Editing a nanobody against a winged helix-turn-helix protein

The target is a winged helix-turn-helix domain-containing protein from Candidatus Marinimicrobia.

Target sequence: MSKMKITQCSQVLNHMLNFGGITSMQAFKAYGITRLSARIHDLEKAGFEISHEVVVQDDGIHYTRYKLKKEYSLGDYIKNRVAKELG

Starting nanobody, numbered sequentially along the chain: EVQLQASGGGLVQAGGSLRLSCAASGRISIGYVFAWFRQAPGKEREFVTAIQLLFGNPSYTDSVKGRFTISRDNAKNTVYLEMNSLKPEDTAVYYCATRRPGAGGDYSNPSLYDYWGQGTQVTVSS

A model of the two together, with the target as the first chain:
Amino acid sequence: MSKMKITQCSQVLNHMLNFGGITSMQAFKAYGITRLSARIHDLEKAGFEISHEVVVQDDGIHYTRYKLKKEYSLGDYIKNRVAKELG
Amino acid sequence: EVQLQASGGGLVQAGGSLRLSCAASGRISIGYVFAWFRQAPGKEREFVTAIQLLFGNPSYTDSVKGRFTISRDNAKNTVYLEMNSLKPEDTAVYYCATRRPGAGGDYSNPSLYDYWGQGTQVTVSS
């Protein structure tokens, strides 16, 4: 995984930890991330369980909010492959 | 449930150094933020510094920046505050505190911290 993708995955994970979830608008505005769904898939491959909530607005516009499905212990994270890849 | 034990306070001359420890017990997750606050006699409790356990990213109040360093030892579930170049105005009771994930990016608000340790006295003589 490239240095930029590793950085973006860390930004996405940190955002979800601080704010409870993330959307493409938030990822773009805060971090310049244009491919949030790709970063979410990278995190899922690394072992994070992430919910994909589709929110449909009355005008037919919809977006996805991503949230961690569970709380990860510090000890489990250290043993997780994500810790080795994300540094 | 998290319990915090702060220690390492004492009396030191101006220009000296102290290292405070905050040992945590209970279930600690990667989203927790740990902070040090301090309260001098007759003053309100004020934010000193905070650290995210997972990514680090320490923040400091301006008056301690460059003199104080917060760090963590994940193997010991312990957060440290290394205080260097101490000044008499650093005299206070120092409290460690932690807050759960999802409380936002402003780490300086004491009302968002769910668990507090007992204070440890730091006295800096001139």

All structures and effects on binding here are computed, and none has been tested by experiment.

Trial 1 changes the binder's Ile28 to Val in CDR1, and Gly102 to Pro and Gly104 to Lys in CDR3. Predicted binding is greatly reduced. In the starting design these positions form backbone hydrogen bonds with target Leu74, Leu17 and Asn18, respectively, whereas the variant cannot be placed reliably. Replacing two flexible glycines may distort CDR3, but no edit is isolated. The starting design remains the parent, the best design so far.

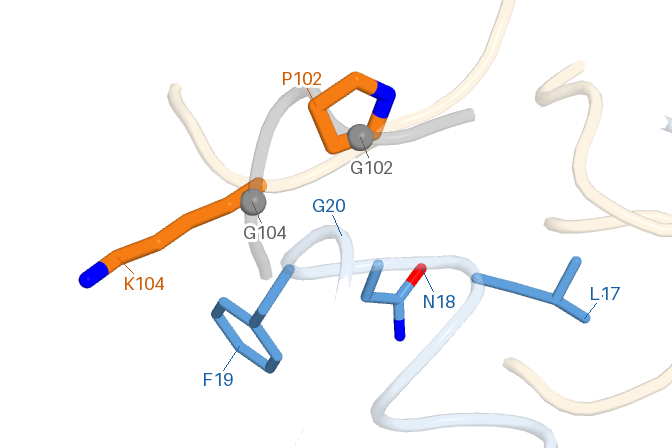
Gly102 to Pro and Gly104 to Lys near target Leu17 and Asn18, with old side chains gray, new ones orange and target residues blue. The close-ups each come from a single predicted structure, whose polar contacts are dashed; only those that persist from model to model count as bonds in the text.

Trial 2 changes Gly102 to Ser and ranks worse than the parent. The glycine bonds to the backbone of target Leu17. Serine could in principle do the same, but the variant's placement is uncertain, so the contacts do not explain the loss.

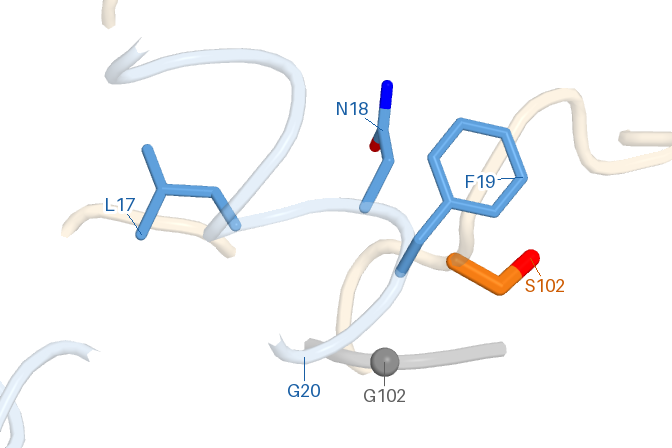
Gly102 to Ser, overlaid on the parent's pose, near target Leu17, Asn18 and Gly20.

Trial 3 combines Leu54 to Phe in CDR2 with Gly102 to Ile and Tyr107 to Leu in CDR3. It comes out far behind in the prediction. In the parent, Leu54 rests against target Tyr77, Gly102 bonds to target Leu17, and Tyr107 hydrogen-bonds to target Asn18. No dependable complex emerges, and either added bulk or the lost hydroxyl could contribute.

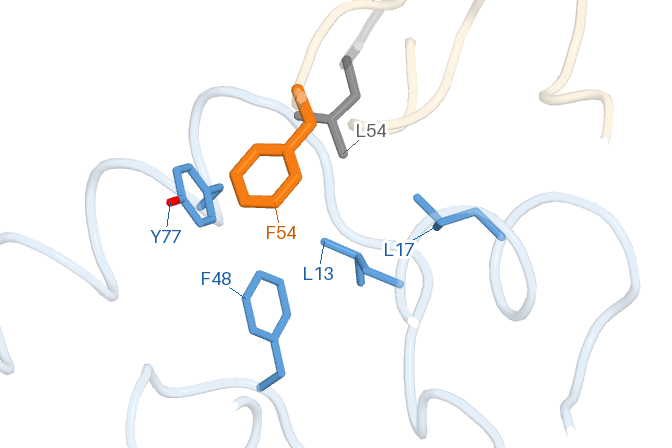
Leu54 to Phe beside target Leu13, Leu17, Phe48 and Tyr77.

Trial 4, Leu54 to Lys, is predicted to weaken binding sharply. The leucine lies against the ring of target Tyr77, while the lysine variant has no well-defined placement. A charged side chain probably suits this largely nonpolar patch poorly, since burying a charge means stripping away its water.

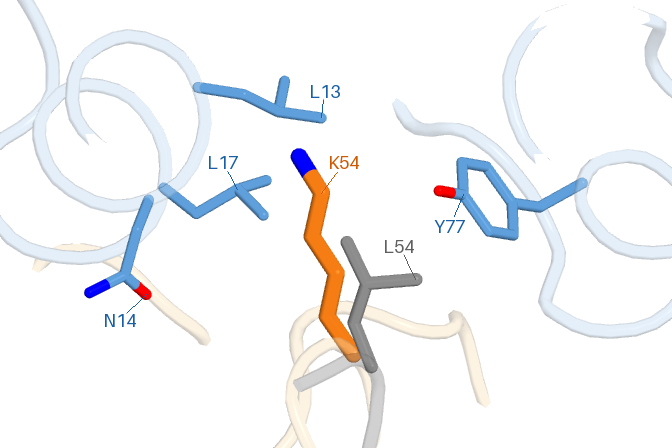
Leu54 to Lys, overlaid on the parent's pose, near target Leu13, Leu17 and Tyr77.

Trial 5 changes Gly104 to Gln and ranks far worse. The parent's backbone hydrogen bond to target Asn18 gives way to an unreliable complex. This close approach may depend on glycine's small size or on the unusual backbone angles it allows.

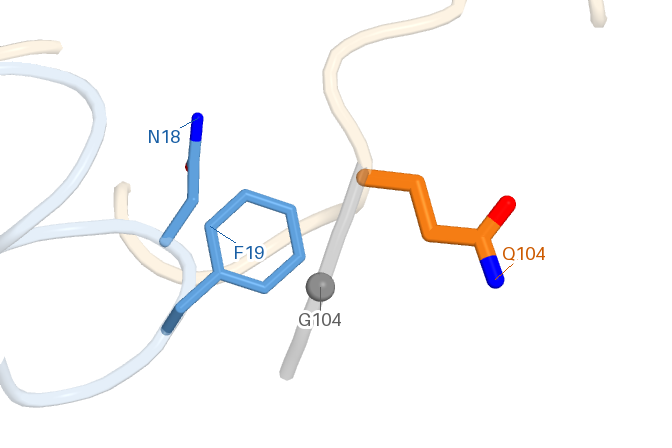
Gly104 to Gln beside target Asn18 and Phe19.

Trial 6 changes Gly105 to Ile in CDR3, and predicted binding is improved. Glycine only grazes target Phe19, whereas isoleucine lies against both Asn18 and Phe19. Elsewhere, binder Phe55 gains contact with target Leu17, and binder Tyr107 loses its hydrogen bond to Asn18. The added nonpolar packing seems to outweigh that loss. This variant becomes the parent.

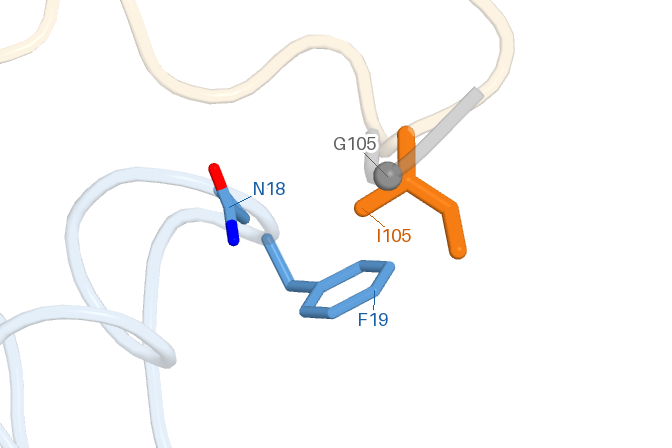
Gly105 to Ile beside target Asn18 and Phe19.

Trial 7 changes Gly31 to Arg and Tyr32 to Ile in CDR1, and Asn57 to Asp in CDR2. The variant ranks far worse. The original residues make only light contact with target Leu17, Glu71 and Asn14, respectively, yet their replacement leaves no trustworthy pose. Crowding at position 31 is one possible cause, though the edits cannot be separated.

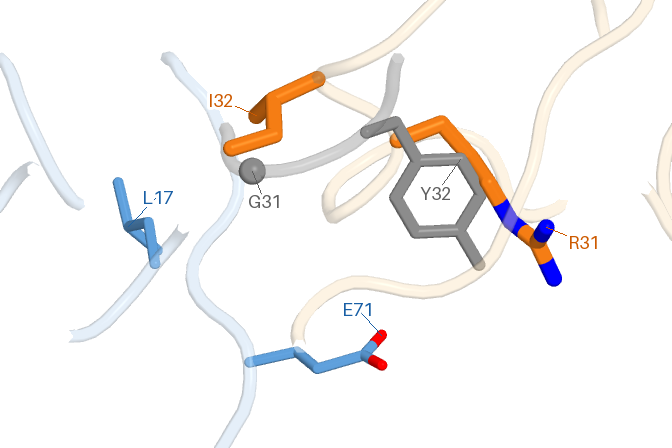
Tyr32 to Ile and Gly31 to Arg, overlaid on the parent's pose, near target Leu17 and Glu71.

Trial 8, Gly104 to Ile, comes out far behind in the prediction. The parent bonds to the backbone of target Asn18 here, and the variant cannot be positioned with confidence. Polar glutamine and nonpolar isoleucine fare alike, which points to space or backbone shape as the constraint.

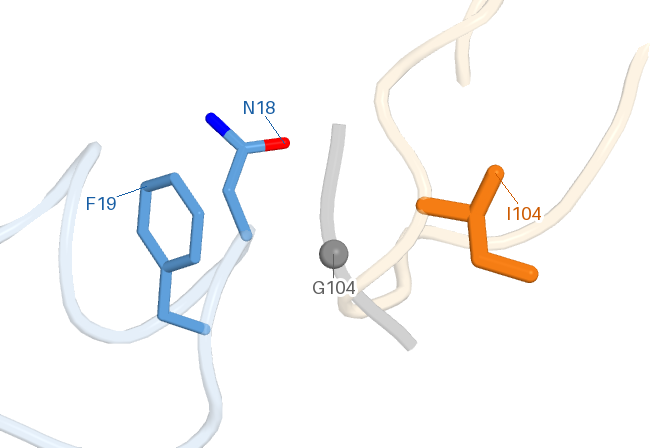
Gly104 to Ile beside target Asn18 and Phe19.

Trial 9 changes Phe55 to Gln in CDR2, and predicted binding is reduced. The ring spans Ser10, Leu13, Asn14 and Leu17 along one face of a target helix. Glutamine keeps only Asn14, although binder Leu54 now reaches Leu13. A broad nonpolar ring probably covers this surface better than a slim polar chain.

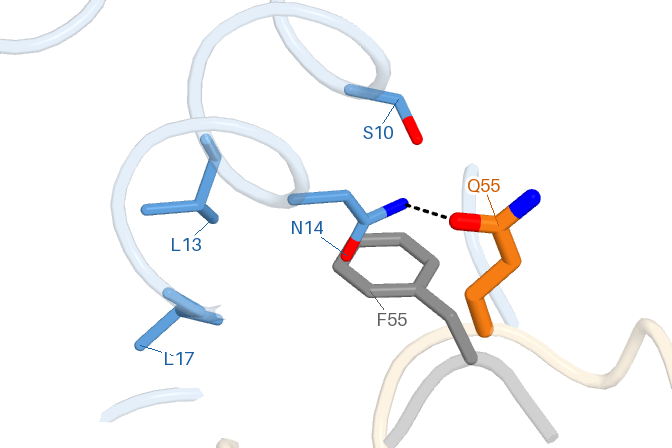
Phe55 to Gln beside target Ser10, Leu13, Asn14 and Leu17.

Trial 10 combines Arg27 to Tyr and Tyr32 to Arg in CDR1 with Ala103 to Leu in CDR3. It ranks better. Arg27 has no lasting target contact in the parent, while Tyr27 sits against target Ser73 and hydrogen-bonds to its backbone. Position 32 gives up a faint contact with target Glu71, and position 103 brushes Asn18 as before. Binder Ile28 and framework Asn74 gain packing with target Leu74 and Ile78, respectively. Tyr27 is a plausible contributor but is not isolated, and all three edits carry forward.

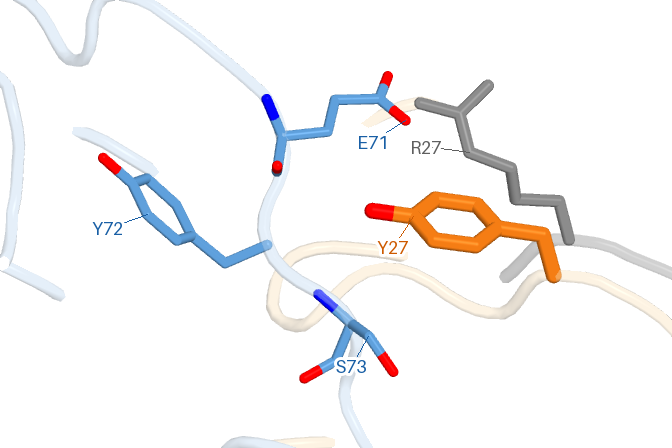
Arg27 to Tyr beside target Glu71, Tyr72 and Ser73.

Trial 11, Leu53 to Trp in CDR2, is predicted to strengthen binding. Leucine contacts target Leu74, but tryptophan finds no consistent partner on the target. Binder Ile30 gains contact with target Ser73, while binder Ile28 loses its hydrogen bond and packing with Leu74, and binder Asn74 leaves Ile78. These contacts do not readily explain the gain. Trp53 joins the parent.

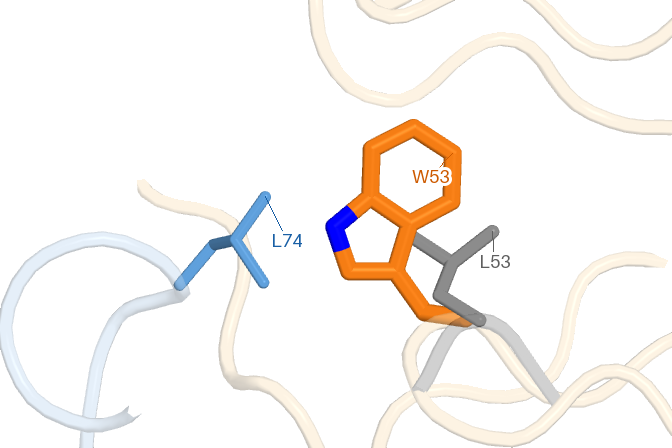
Leu53 to Trp near target Leu74.

Trial 12 changes Gly31 to Ala, and predicted binding is greatly reduced. Glycine only skims target Leu17, yet a single added methyl group leaves the complex uncertain. CDR1 may need glycine's compactness or flexibility here, which would also fit the result with arginine in trial 7.

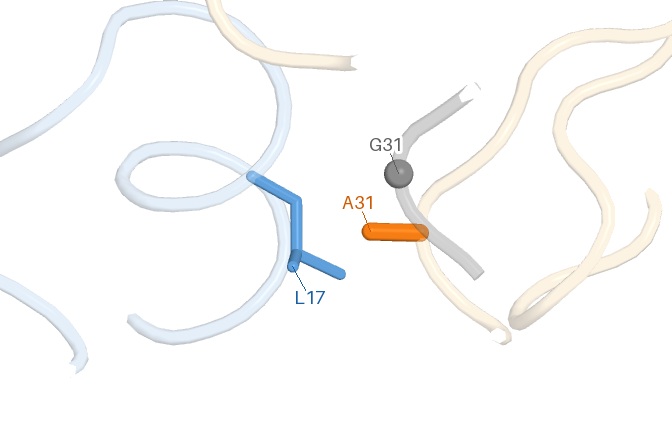
Gly31 to Ala near target Leu17.

Trial 13 changes Leu54 to Ala and ranks worse. The contact with target Tyr77 disappears, presumably because alanine is too short to reach the ring. Together with the lysine result, this suggests that the position needs both reach and nonpolar character.

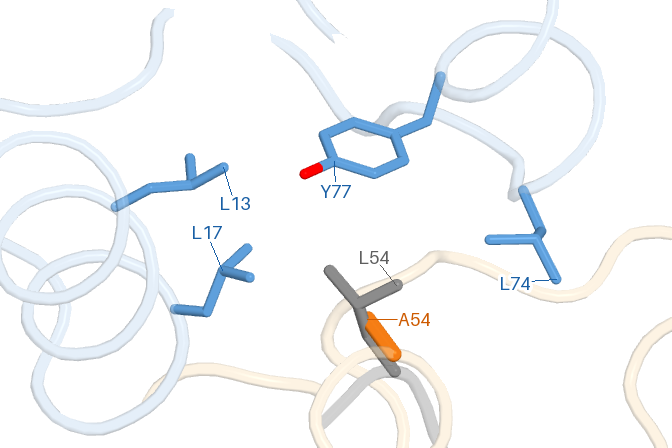
Leu54 to Ala near target Leu13, Leu17, Leu74 and Tyr77.

Trial 14 combines Tyr27 to Leu, Phe55 to Tyr and Leu103 to Ala. It comes out behind in the prediction. Leu27 loses the hydrogen bond to target Ser73 and hardly meets that residue. Tyr55 adds a hydrogen bond to the backbone of target Ser10 and stays against Ser10 and Asn14, but gives up Leu13. Position 103 bonds to the backbone of target Asn18 with either side chain. The new polar contact does not appear to repay the combined losses.

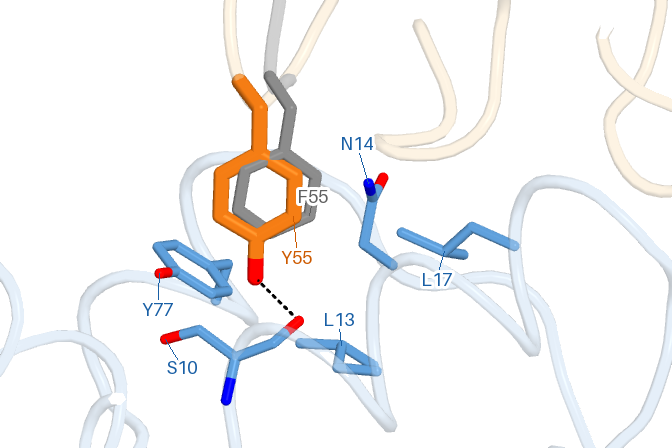
Phe55 to Tyr beside target Ser10, Leu13 and Asn14.

Trial 15 changes Gly102 to Asn, and predicted binding is essentially unchanged. Asparagine keeps the backbone hydrogen bond to target Leu17 and adds contact with Gly20. Glycine is therefore not essential here in this parent, even though serine ranks worse in the starting design. The edit is not kept.

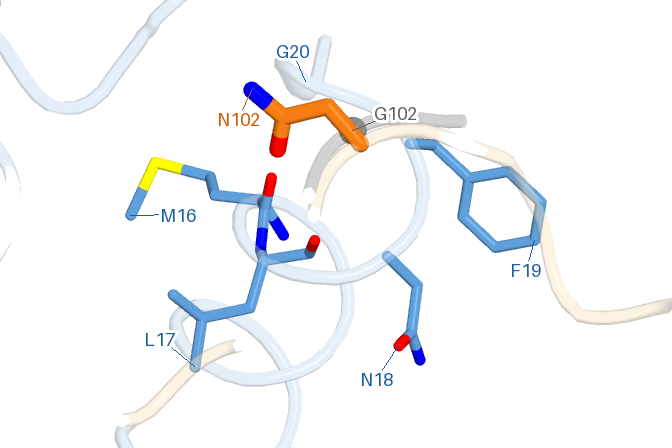
Gly102 to Asn near target Leu17, Asn18 and Gly20.

Trial 16 changes Tyr27 to Arg, Leu103 to Tyr and Ile105 to Pro, and ranks far worse. Arg27 stays against target Ser73 but trades the hydrogen bond for a salt bridge with Asp76. Tyr103 retains the backbone bond to target Asn18. Pro105 touches target Phe19 but loses Asn18, and binder Pro101 gains contact with Leu17. Proline's rigidity and reduced packing could be costly, as could the bulk of Tyr103.

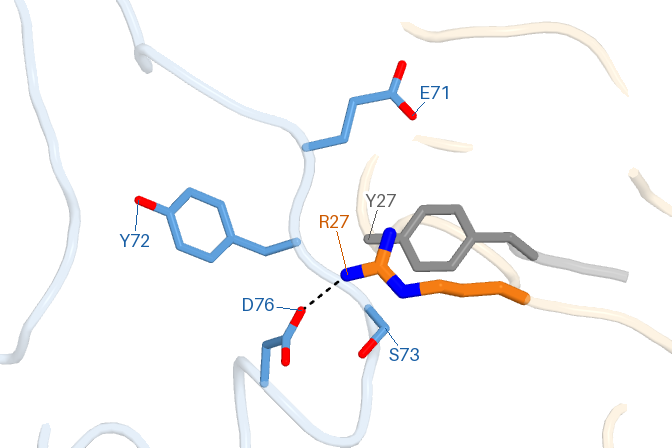
Tyr27 to Arg near target Ser73 and Asp76.

Trial 17 makes the edit Tyr27 to Arg alone and ranks about level with the parent, which stays in place. A salt bridge to target Asp76 replaces the contacts with Ser73, apparently an even trade. The large loss in trial 16 thus probably involves position 103, position 105 or the combination. The result also cautions against crediting Tyr27 alone for trial 10.

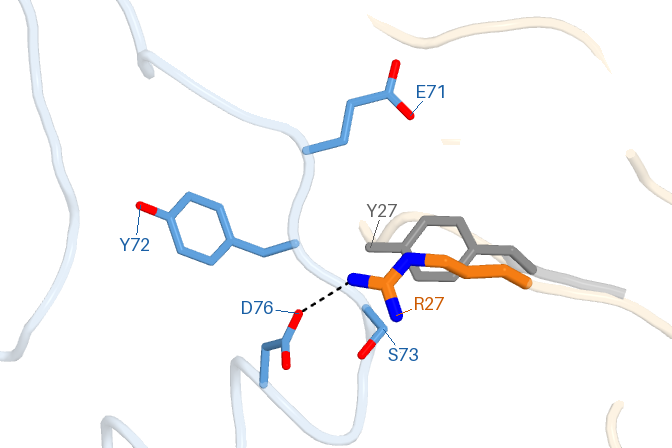
Tyr27 to Arg beside target Glu71, Tyr72, Ser73 and Asp76.

Trial 18 changes Tyr27 to Asn, Ser29 to Leu and Ile30 to Met, all in CDR1. Together they are predicted to weaken binding greatly. Asn27 scarcely reaches target Ser73, while Leu29 maintains contact with Glu71. Met30 keeps target Leu17, Tyr77 and Tyr72, including the backbone bond to Tyr72, but exchanges Ser73 and Leu74 for Leu13 and Phe48. Target Leu74 gains a backbone bond with binder Ile28 and contact with Trp53, while losing binder Asn74. Binder Leu103 loses its bond to target Asn18. Such scattered changes suggest a shifted fit that cannot be assigned to one edit.

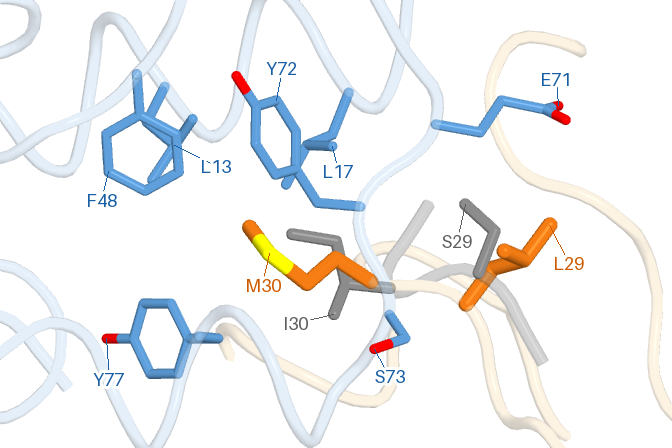
Ile30 to Met and Ser29 to Leu near target Leu13, Leu17, Phe48, Glu71, Tyr72 and Tyr77.

The best design overall comes from trial 11 and ranks far better than the start, with a confidently predicted interface. It carries Arg27 to Tyr, Tyr32 to Arg, Leu53 to Trp, Ala103 to Leu and Gly105 to Ile.

Final sequence: EVQLQASGGGLVQAGGSLRLSCAASGYISIGRVFAWFRQAPGKEREFVTAIQWLFGNPSYTDSVKGRFTISRDNAKNTVYLEMNSLKPEDTAVYYCATRRPGLGIDYSNPSLYDYWGQGTQVTVSS

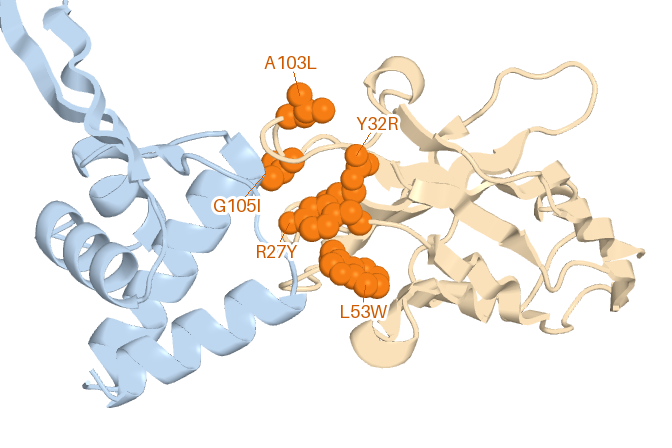
The whole final complex, with the target pale blue, the binder pale orange and side chains that differ from the start as orange spheres.

For this target, the predictions favor nonpolar packing supported by backbone hydrogen bonds. Binder Ile30 sits among target Leu17, Tyr72, Ser73, Leu74 and Tyr77 and bonds to the Tyr72 backbone. Position 54 favors a leucine-sized nonpolar side chain against target Tyr77, position 55 a phenyl ring across Ser10, Leu13 and Asn14, and position 105 an isoleucine over Asn18 and Phe19. Binder residues 102 to 104 bond through their backbone to target Leu17 and Asn18, with glycine or asparagine acceptable at 102. Position 27 can use either tyrosine against target Ser73 or arginine paired with Asp76. Tryptophan is favored over leucine at 53, for reasons the contacts leave open.

The predictions argue against replacing Gly31 or Gly104, putting lysine or a very short side chain at 54, or exchanging the ring at 55 for a flexible polar chain. Methionine at 30 and proline at 105 also merit caution, although each is seen only alongside other edits.